Q: The target is a DUF892 family protein from Chloroflexota: MSDREKLKILLDHWIEHNSEHAEEFMEWAEKAGGLGEDAVRAAIAQAAQQVKKGNEFLLAALEKLKEG

The starting binder is an antibody Fv: VH: QVQLVESGGGVVRPGRSLRLSCAASGFDSNYKSSNWVRQAPGKGLEWVAYITRLAGSTYYRDSVKGRFTISRDDSKNTLYLQMNSLRTEDTAVYYCARNPRFRLGPPQSYFAMAVWGLGTTVTVSS VL: DIVMTQSPLSLSVTPGEPASISCRSSQSVIDLDGRNSLDWYLQKPGHSPQLLIYLVSNRASGVPDRFSGSGSGTEYTLKISRVEAEDVGVYYCMQEVFNSVTFGQGTKLEIK

Computed backbone of the complex, before any changes:
Amino acid sequence: MSDREKLKILLDHWIEHNSEHAEEFMEWAEKAGGLGEDAVRAAIAQAAQQVKKGNEFLLAALEKLKEG
Amino acid sequence: QVQLVESGGGVVRPGRSLRLSCAASGFDSNYKSSNWVRQAPGKGLEWVAYITRLAGSTYYRDSVKGRFTISRDDSKNTLYLQMNSLRTEDTAVYYCARNPRFRLGPPQSYFAMAVWGLGTTVTVSS
Amino acid sequence: DIVMTQSPLSLSVTPGEPASISCRSSQSVIDLDGRNSLDWYLQKPGHSPQLLIYLVSNRASGVPDRFSGSGSGTEYTLKISRVEAEDVGVYYCMQEVFNSVTFGQGTKLEIK
Repeated sequence: MSDREKLKILLDHWIEHNSEHAEEFMEWAEKAGGLGEDAVRAAIAQAAQQVKKGNEFLLAALEKLKEG
Repeated sequence: QVQLVESGGGVVRPGRSLRLSCAASGFDSNYKSSNWVRQAPGKGLEWVAYITRLAGSTYYRDSVKGRFTISRDDSKNTLYLQMNSLRTEDTAVYYCARNPRFRLGPPQSYFAMAVWGLGTTVTVSS
Repeated sequence: DIVMTQSPLSLSVTPGEPASISCRSSQSVIDLDGRNSLDWYLQKPGHSPQLLIYLVSNRASGVPDRFSGSGSGTEYTLKISRVEAEDVGVYYCMQEVFNSVTFGQGTKLEIK
């Protein structure tokens, strides 16, 4: 298996894995809000948003790899 | 809770085409990938292809690569398998199956197919 | 190409007795997260396959605790502590590494 093929598989893996983490972050941010920990809720929600932004770049990388 | 129902199977001659559909009823957007798995009469299970939910990347077994195309229409919650240049060896029951996402913990197997359809029969004969 | 070899291919068991099915891989089935990507499925007569065990030893929802999975490296085992009539069917192991997905040949379990 070539490094190009490995990279395609890795990009798919990272995107799916990051999406799972972002969802878990949001679930626990909501639970933190339920505990009255509003600052914790906000910080975790921001982390989830940054992970989603990172996935936009990984998707762009995957798209460019498919062009080559 | 989620049900998968395949359709589009039939009897065709070699060289012809068929398109299989897998409609998901019930709401479930929380899955990682969708698969086609086939089973020839009296034989075991054989994976055919999958498509990832987020990136839409496609993967195929070698024997169907270039002849089969997996795709999906998210607005219809439907998975497709376009089968071109059919051969007698493609005769099988075709199942669709989904890998769910596991919540609250480390990531799980990406190919643990927990939800299966009922199957649709494809017969390729002279 | 990872070949999955099951043993035995057919098994006849008296109700209440244990059963054991082996699955051997031609090479490592460690996935991108460093886990053994080995699952077990059951296909009952006239039905679609159903997931029994994922990642070697984790029971899927609704699977009775008489089913257990174990193994590492290239050797994996599914055990049924006390076989019941409803356990009749064909058992498959399955692996996925680097988008290669392969099932074993299947093991048919019957009741004596």

A: All structures here, and all judgements of stronger, weaker or unchanged binding, are computed rather than measured.

Q: Numbering each chain sequentially, how does heavy K32R affect the favourability of binding?

A: It is predicted to be about the same, so the start remains the reference. Either residue in CDR-H1 forms a salt bridge with target E20. Arginine also rests against target E16, while heavy R103 loses its hold on target E23.

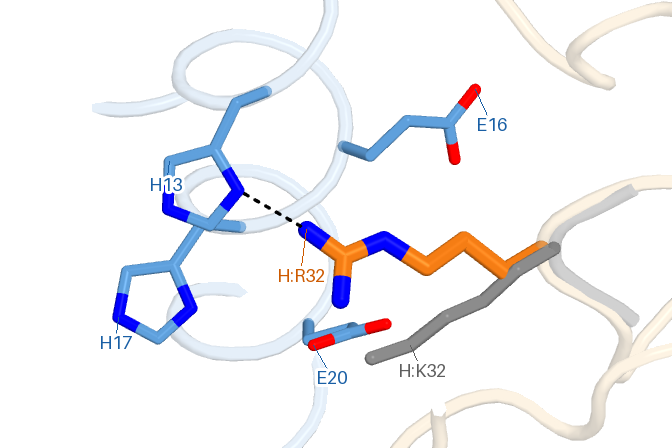
Heavy K32R near target E16 and E20, with the old side chain gray, the new one orange and target residues blue. Dashes in these pictures mark polar contacts in a single prediction; a bond that most other predictions lack is treated as absent in the text.

Q: Could heavy Y110V weaken the interaction?

A: Unlikely; predicted binding stays similar. This CDR-H3 tyrosine only grazes target E16, H17 and E20, and valine makes no lasting contact, so the ring seems to contribute little.

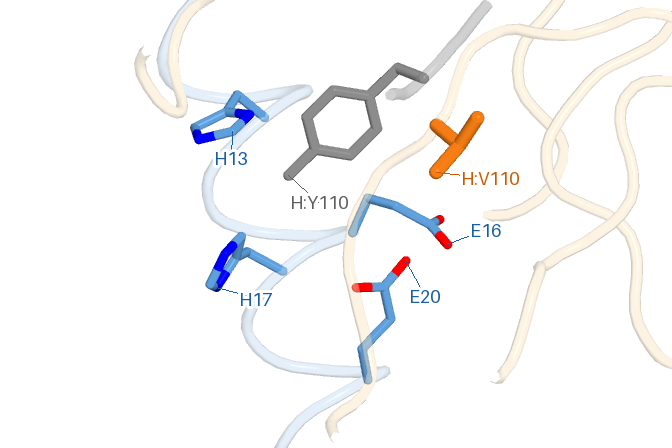
Heavy Y110V with target H13, E16, H17 and E20.

Q: Would you tag heavy S57H as better, worse or a tie?

A: Worse, by prediction. The CDR-H2 serine hydrogen-bonds to target D12. The histidine design cannot be placed reliably, but a bulkier ring may be unable to reproduce that bond.

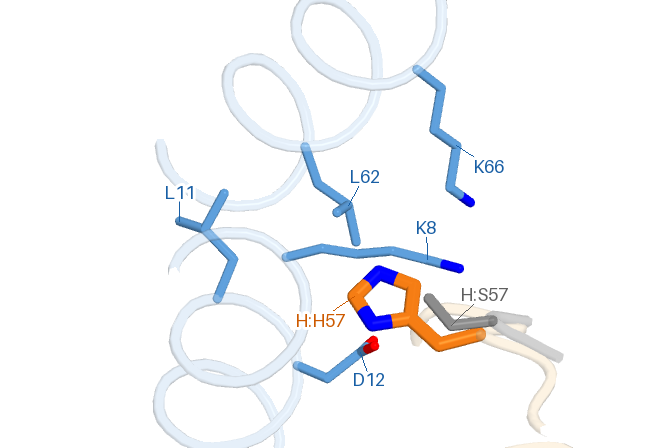
Heavy S57H laid onto the earlier design's pose, near target K8, D12 and L62.

Q: Which binds more strongly, heavy S57D+R103G+Y110D or the reference?

A: The reference is expected to. There, heavy S57 bonds to target D12, and heavy R103 pairs with target E23 and E27. The variant's pose is uncertain. Adding acids and removing an arginine plausibly suits this acidic surface poorly, though no single substitution can be blamed.

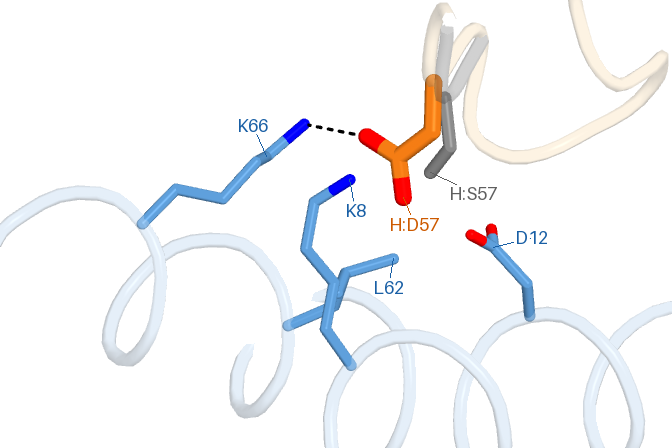
Heavy S57D with target K8, D12, L62 and K66.

Q: Does heavy T58S bind more tightly than the reference?

A: No, computed binding is essentially unchanged. Both residues merely brush target K8 from CDR-H2, so threonine's extra methyl appears dispensable.

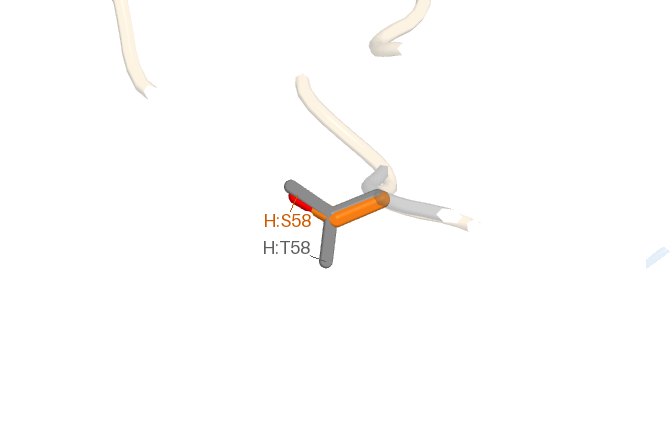
Heavy T58S, with no target residue close enough to draw.

Q: Were the binder to carry heavy Y59K, how would it fare?

A: Worse than the reference, the prediction suggests. This CDR-H2 tyrosine lies against target K8 and I9 and hydrogen-bonds to D12. Lysine would bring positive charge near target K8, but without a dependable pose, repulsion is only a guess.

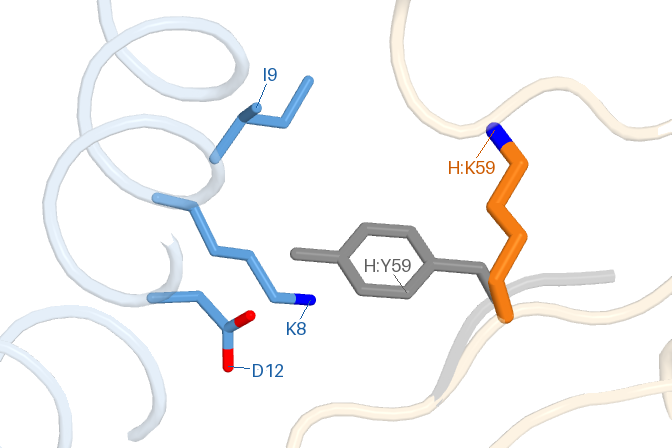
Heavy Y59K with target K8, I9 and D12.

Q: What does light N99L do to the favourability of binding?

A: It is predicted to go down. The CDR-L3 asparagine sits against target I9. Leucine might seem a natural partner for isoleucine, but its placement is unresolved, and the contacts do not explain the loss.

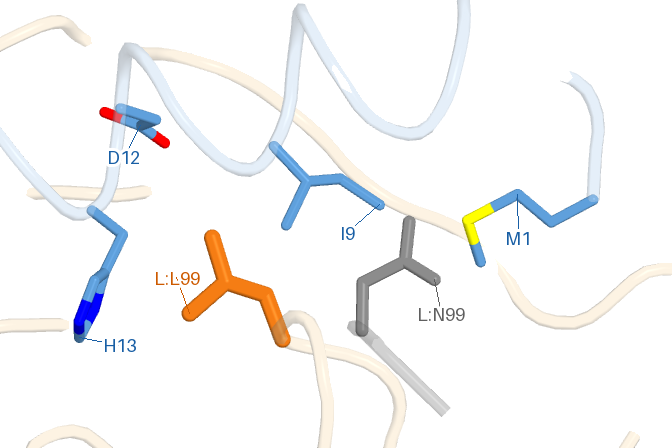
Light N99L with target M1, I9, D12 and H13.

Q: Could heavy Y59M weaken the interaction?

A: Unlikely; it is expected to stay similar. Methionine gives up tyrosine's contacts with target K8, I9 and D12, while heavy T52 gains packing against D12. That tolerance suggests lysine's problem went beyond losing the ring.

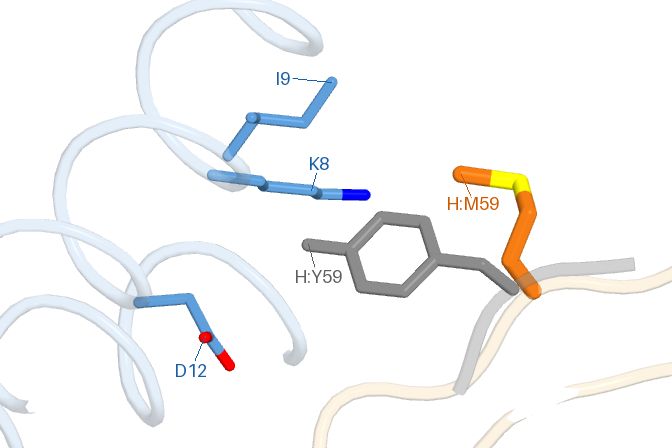
Heavy Y59M with target K8, I9 and D12.

Q: Better, worse or tie for light F98W?

A: Better, as modelled, and it becomes the reference. Phenylalanine in CDR-L3 reaches only target M1, whereas tryptophan also covers K6, I9 and L10. The larger ring probably buries more of this largely nonpolar patch, outweighing heavy R103's lost contacts with target E23.

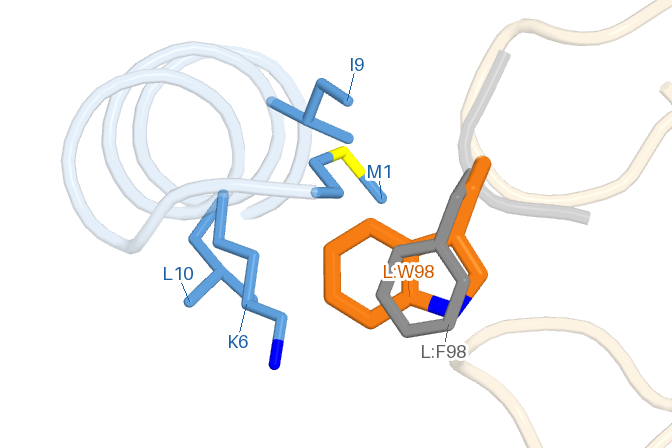
Light F98W with target M1, K6, I9 and L10.

Q: How does heavy T58A + light D33A+W98Q rank against the reference?

A: The reference is predicted to bind far more strongly. It has heavy T58's backbone bond to target K8, light D33's hydrogen bonds from CDR-L1 to target H13 and H17, and the tryptophan's broad packing. The variant has no trustworthy pose; losing the carboxylate and the ring could both matter, but their effects cannot be separated.

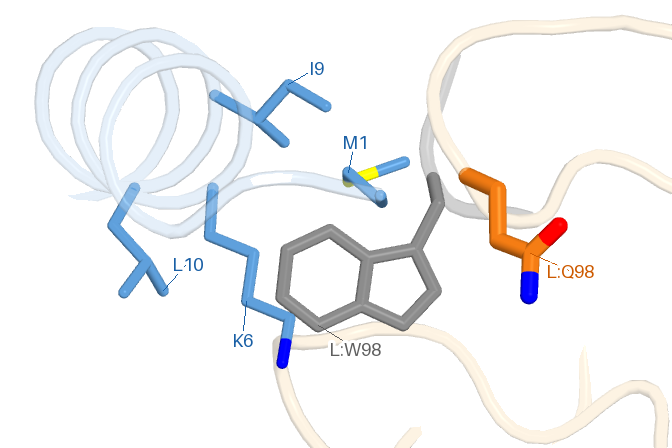
Light W98Q with target M1, K6, I9 and L10.

Q: With light W98 in place, does heavy Y59K bind more tightly than the reference?

A: No, modelled binding is weaker. Lysine keeps none of tyrosine's contacts with target K8, I9 and D12, and the binder shifts. Heavy T52 and R53 gain contacts with target E16 and E23 respectively, but heavy L54 leaves target I15 and heavy T58 loses its bond to target K8. This again fits a poorly tolerated positive charge.

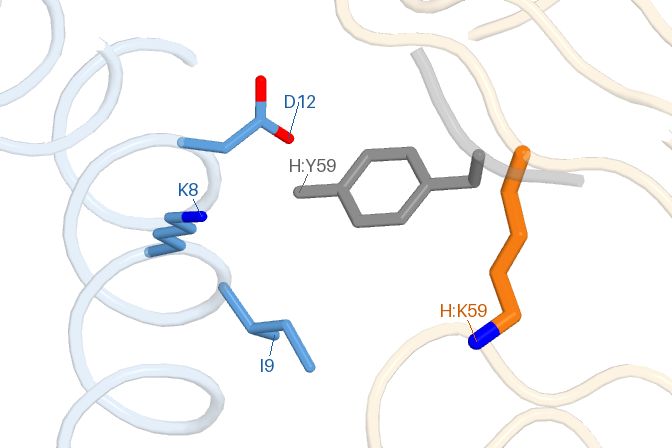
Heavy Y59K beside target K8, I9 and D12.

Q: How would the binder fare with light N99A?

A: It is predicted to do better, and becomes the reference. Asparagine now only skims target I9, whereas alanine packs against it, suggesting a methyl fits well beside the tryptophan. In CDR-H3, heavy R101 gains packing on target E16, and heavy R103 regains its salt bridge with target E23.

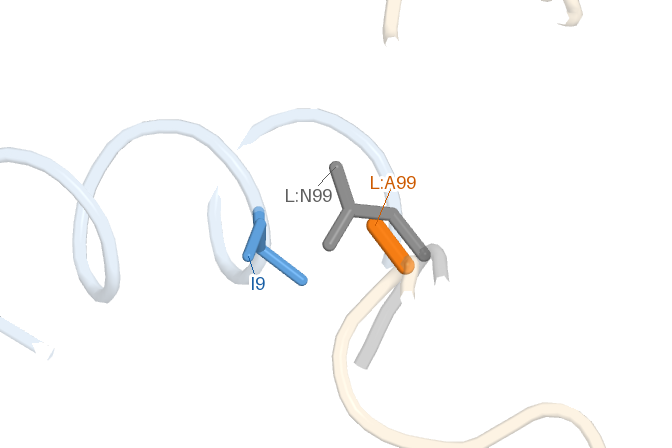
Light N99A with target I9.

Q: How is the favourability of binding affected by heavy A55I+S57Y+R101K?

A: It falls sharply in the prediction. In the reference, heavy A55 lightly touches several target residues, including I15 and L62; heavy S57 bonds to target D12; and heavy R101 forms salt bridges with target E16, E20 and E23. No reliable pose emerges. Crowding in CDR-H2 and losing arginine's broad charged group are both possible causes.

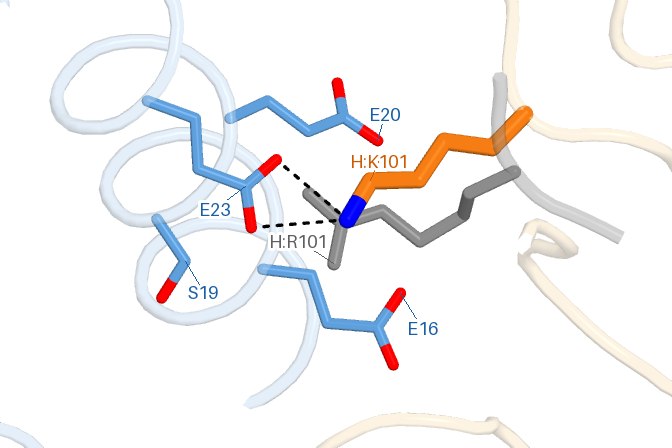
Heavy R101K with target E16, S19, E20 and E23.

Q: Could light A99Y weaken the interaction?

A: Yes, it is expected to. Tyrosine keeps alanine's contact with target I9, adds D12 and H13, and hydrogen-bonds to the H13 backbone. However, heavy K32 and R101 lose packing on target E16, as does heavy Y59 on target K8. The bulk may unsettle the surrounding interface.

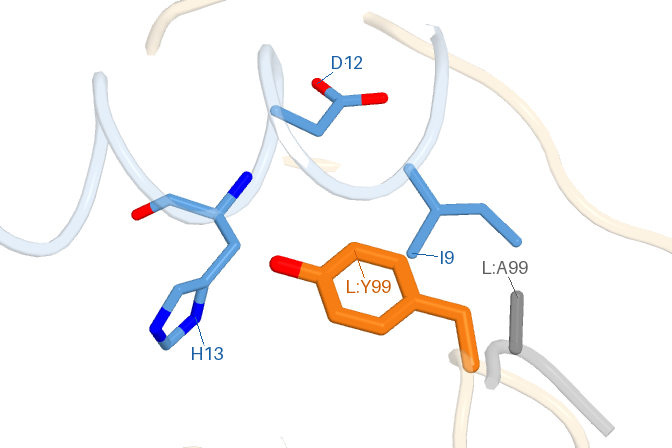
Light A99Y with target I9, D12 and H13.

Q: Which tag fits heavy S29F+P107G+S109A: better, worse or tie?

A: Better, by a large predicted margin, making it the reference. In CDR-H3, proline hardly meets target E24, while glycine bonds to it through the backbone. Alanine packs against target E20, where serine had no stable contact. Heavy F111 also settles against target E16 and E20, and heavy T52 bonds to target D12, though heavy R101 loses target E16. A more flexible loop may fit the helix more closely. Heavy position 29 in CDR-H1 makes no steady contact either way, but no substitution can be credited alone.

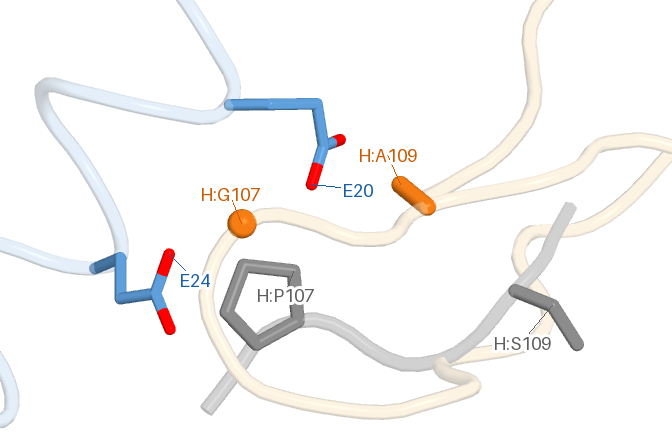
Heavy P107G+S109A near target E20 and E24, with the old binder laid onto the new pose.

Q: Which binds more strongly, heavy L54V or the reference?

A: The reference, by prediction. Leucine in CDR-H2 spans target I15 and E16; valine keeps only I15, and heavy T52's bond to target D12 disappears. Leucine's extra reach seems useful.

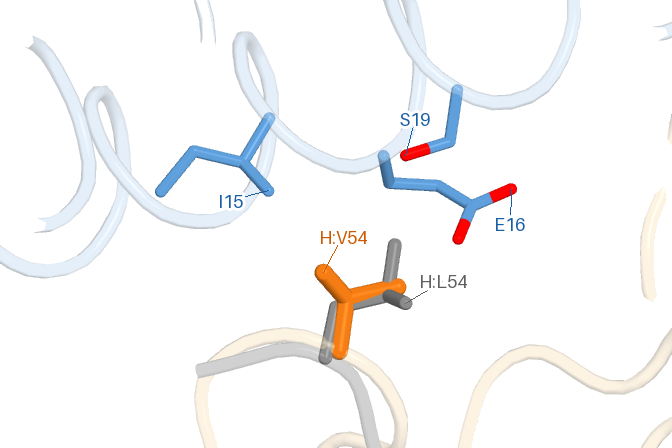
Heavy L54V with target I15, E16 and S19.

Q: Which design is best overall?

A: The one carrying heavy S29F+P107G+S109A and light F98W+N99A, which has a confidently modelled interface and is predicted to bind far better than the start: VH: QVQLVESGGGVVRPGRSLRLSCAASGFDFNYKSSNWVRQAPGKGLEWVAYITRLAGSTYYRDSVKGRFTISRDDSKNTLYLQMNSLRTEDTAVYYCARNPRFRLGPGQAYFAMAVWGLGTTVTVSS VL: DIVMTQSPLSLSVTPGEPASISCRSSQSVIDLDGRNSLDWYLQKPGHSPQLLIYLVSNRASGVPDRFSGSGSGTEYTLKISRVEAEDVGVYYCMQEVWASVTFGQGTKLEIK

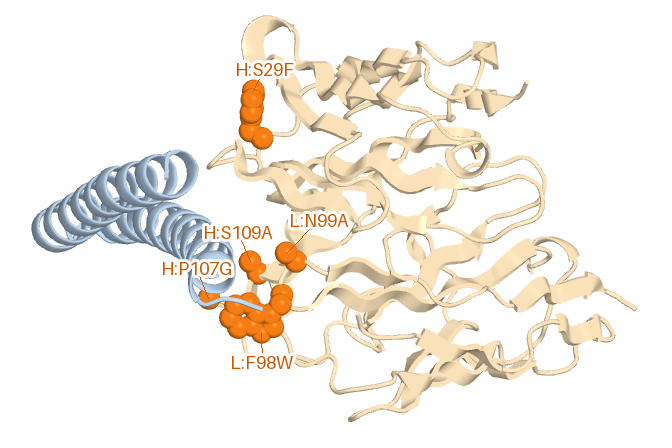
The final complex, with the target pale blue, the binder pale orange and side chains that differ from the start as orange spheres.

Q: What does this target want from a binder?

A: The predictions favor a large aromatic at light 98, covering target M1, K6, I9 and L10, beside a small alanine at light 99. Light L32 and D33 extend that interface to target H13 and H17.

Along the acidic helix, the favored design has heavy R101 and R103 pairing with target E20, E23 and E27 between them, while heavy G107, A109 and F111 lie close against the surface. The glycine and alanine are supported only as a set with heavy F29. In CDR-H2, the predictions favor leucine at heavy 54, a small hydrogen-bonding serine at heavy 57 facing target D12, and tyrosine or methionine at heavy 59.

They disfavor lysine at heavy 59, the shorter valine at heavy 54, and bulky residues at heavy 57 or light 99. Extra negative charge facing the acidic helix also looks unhelpful, though that evidence comes from combined substitutions.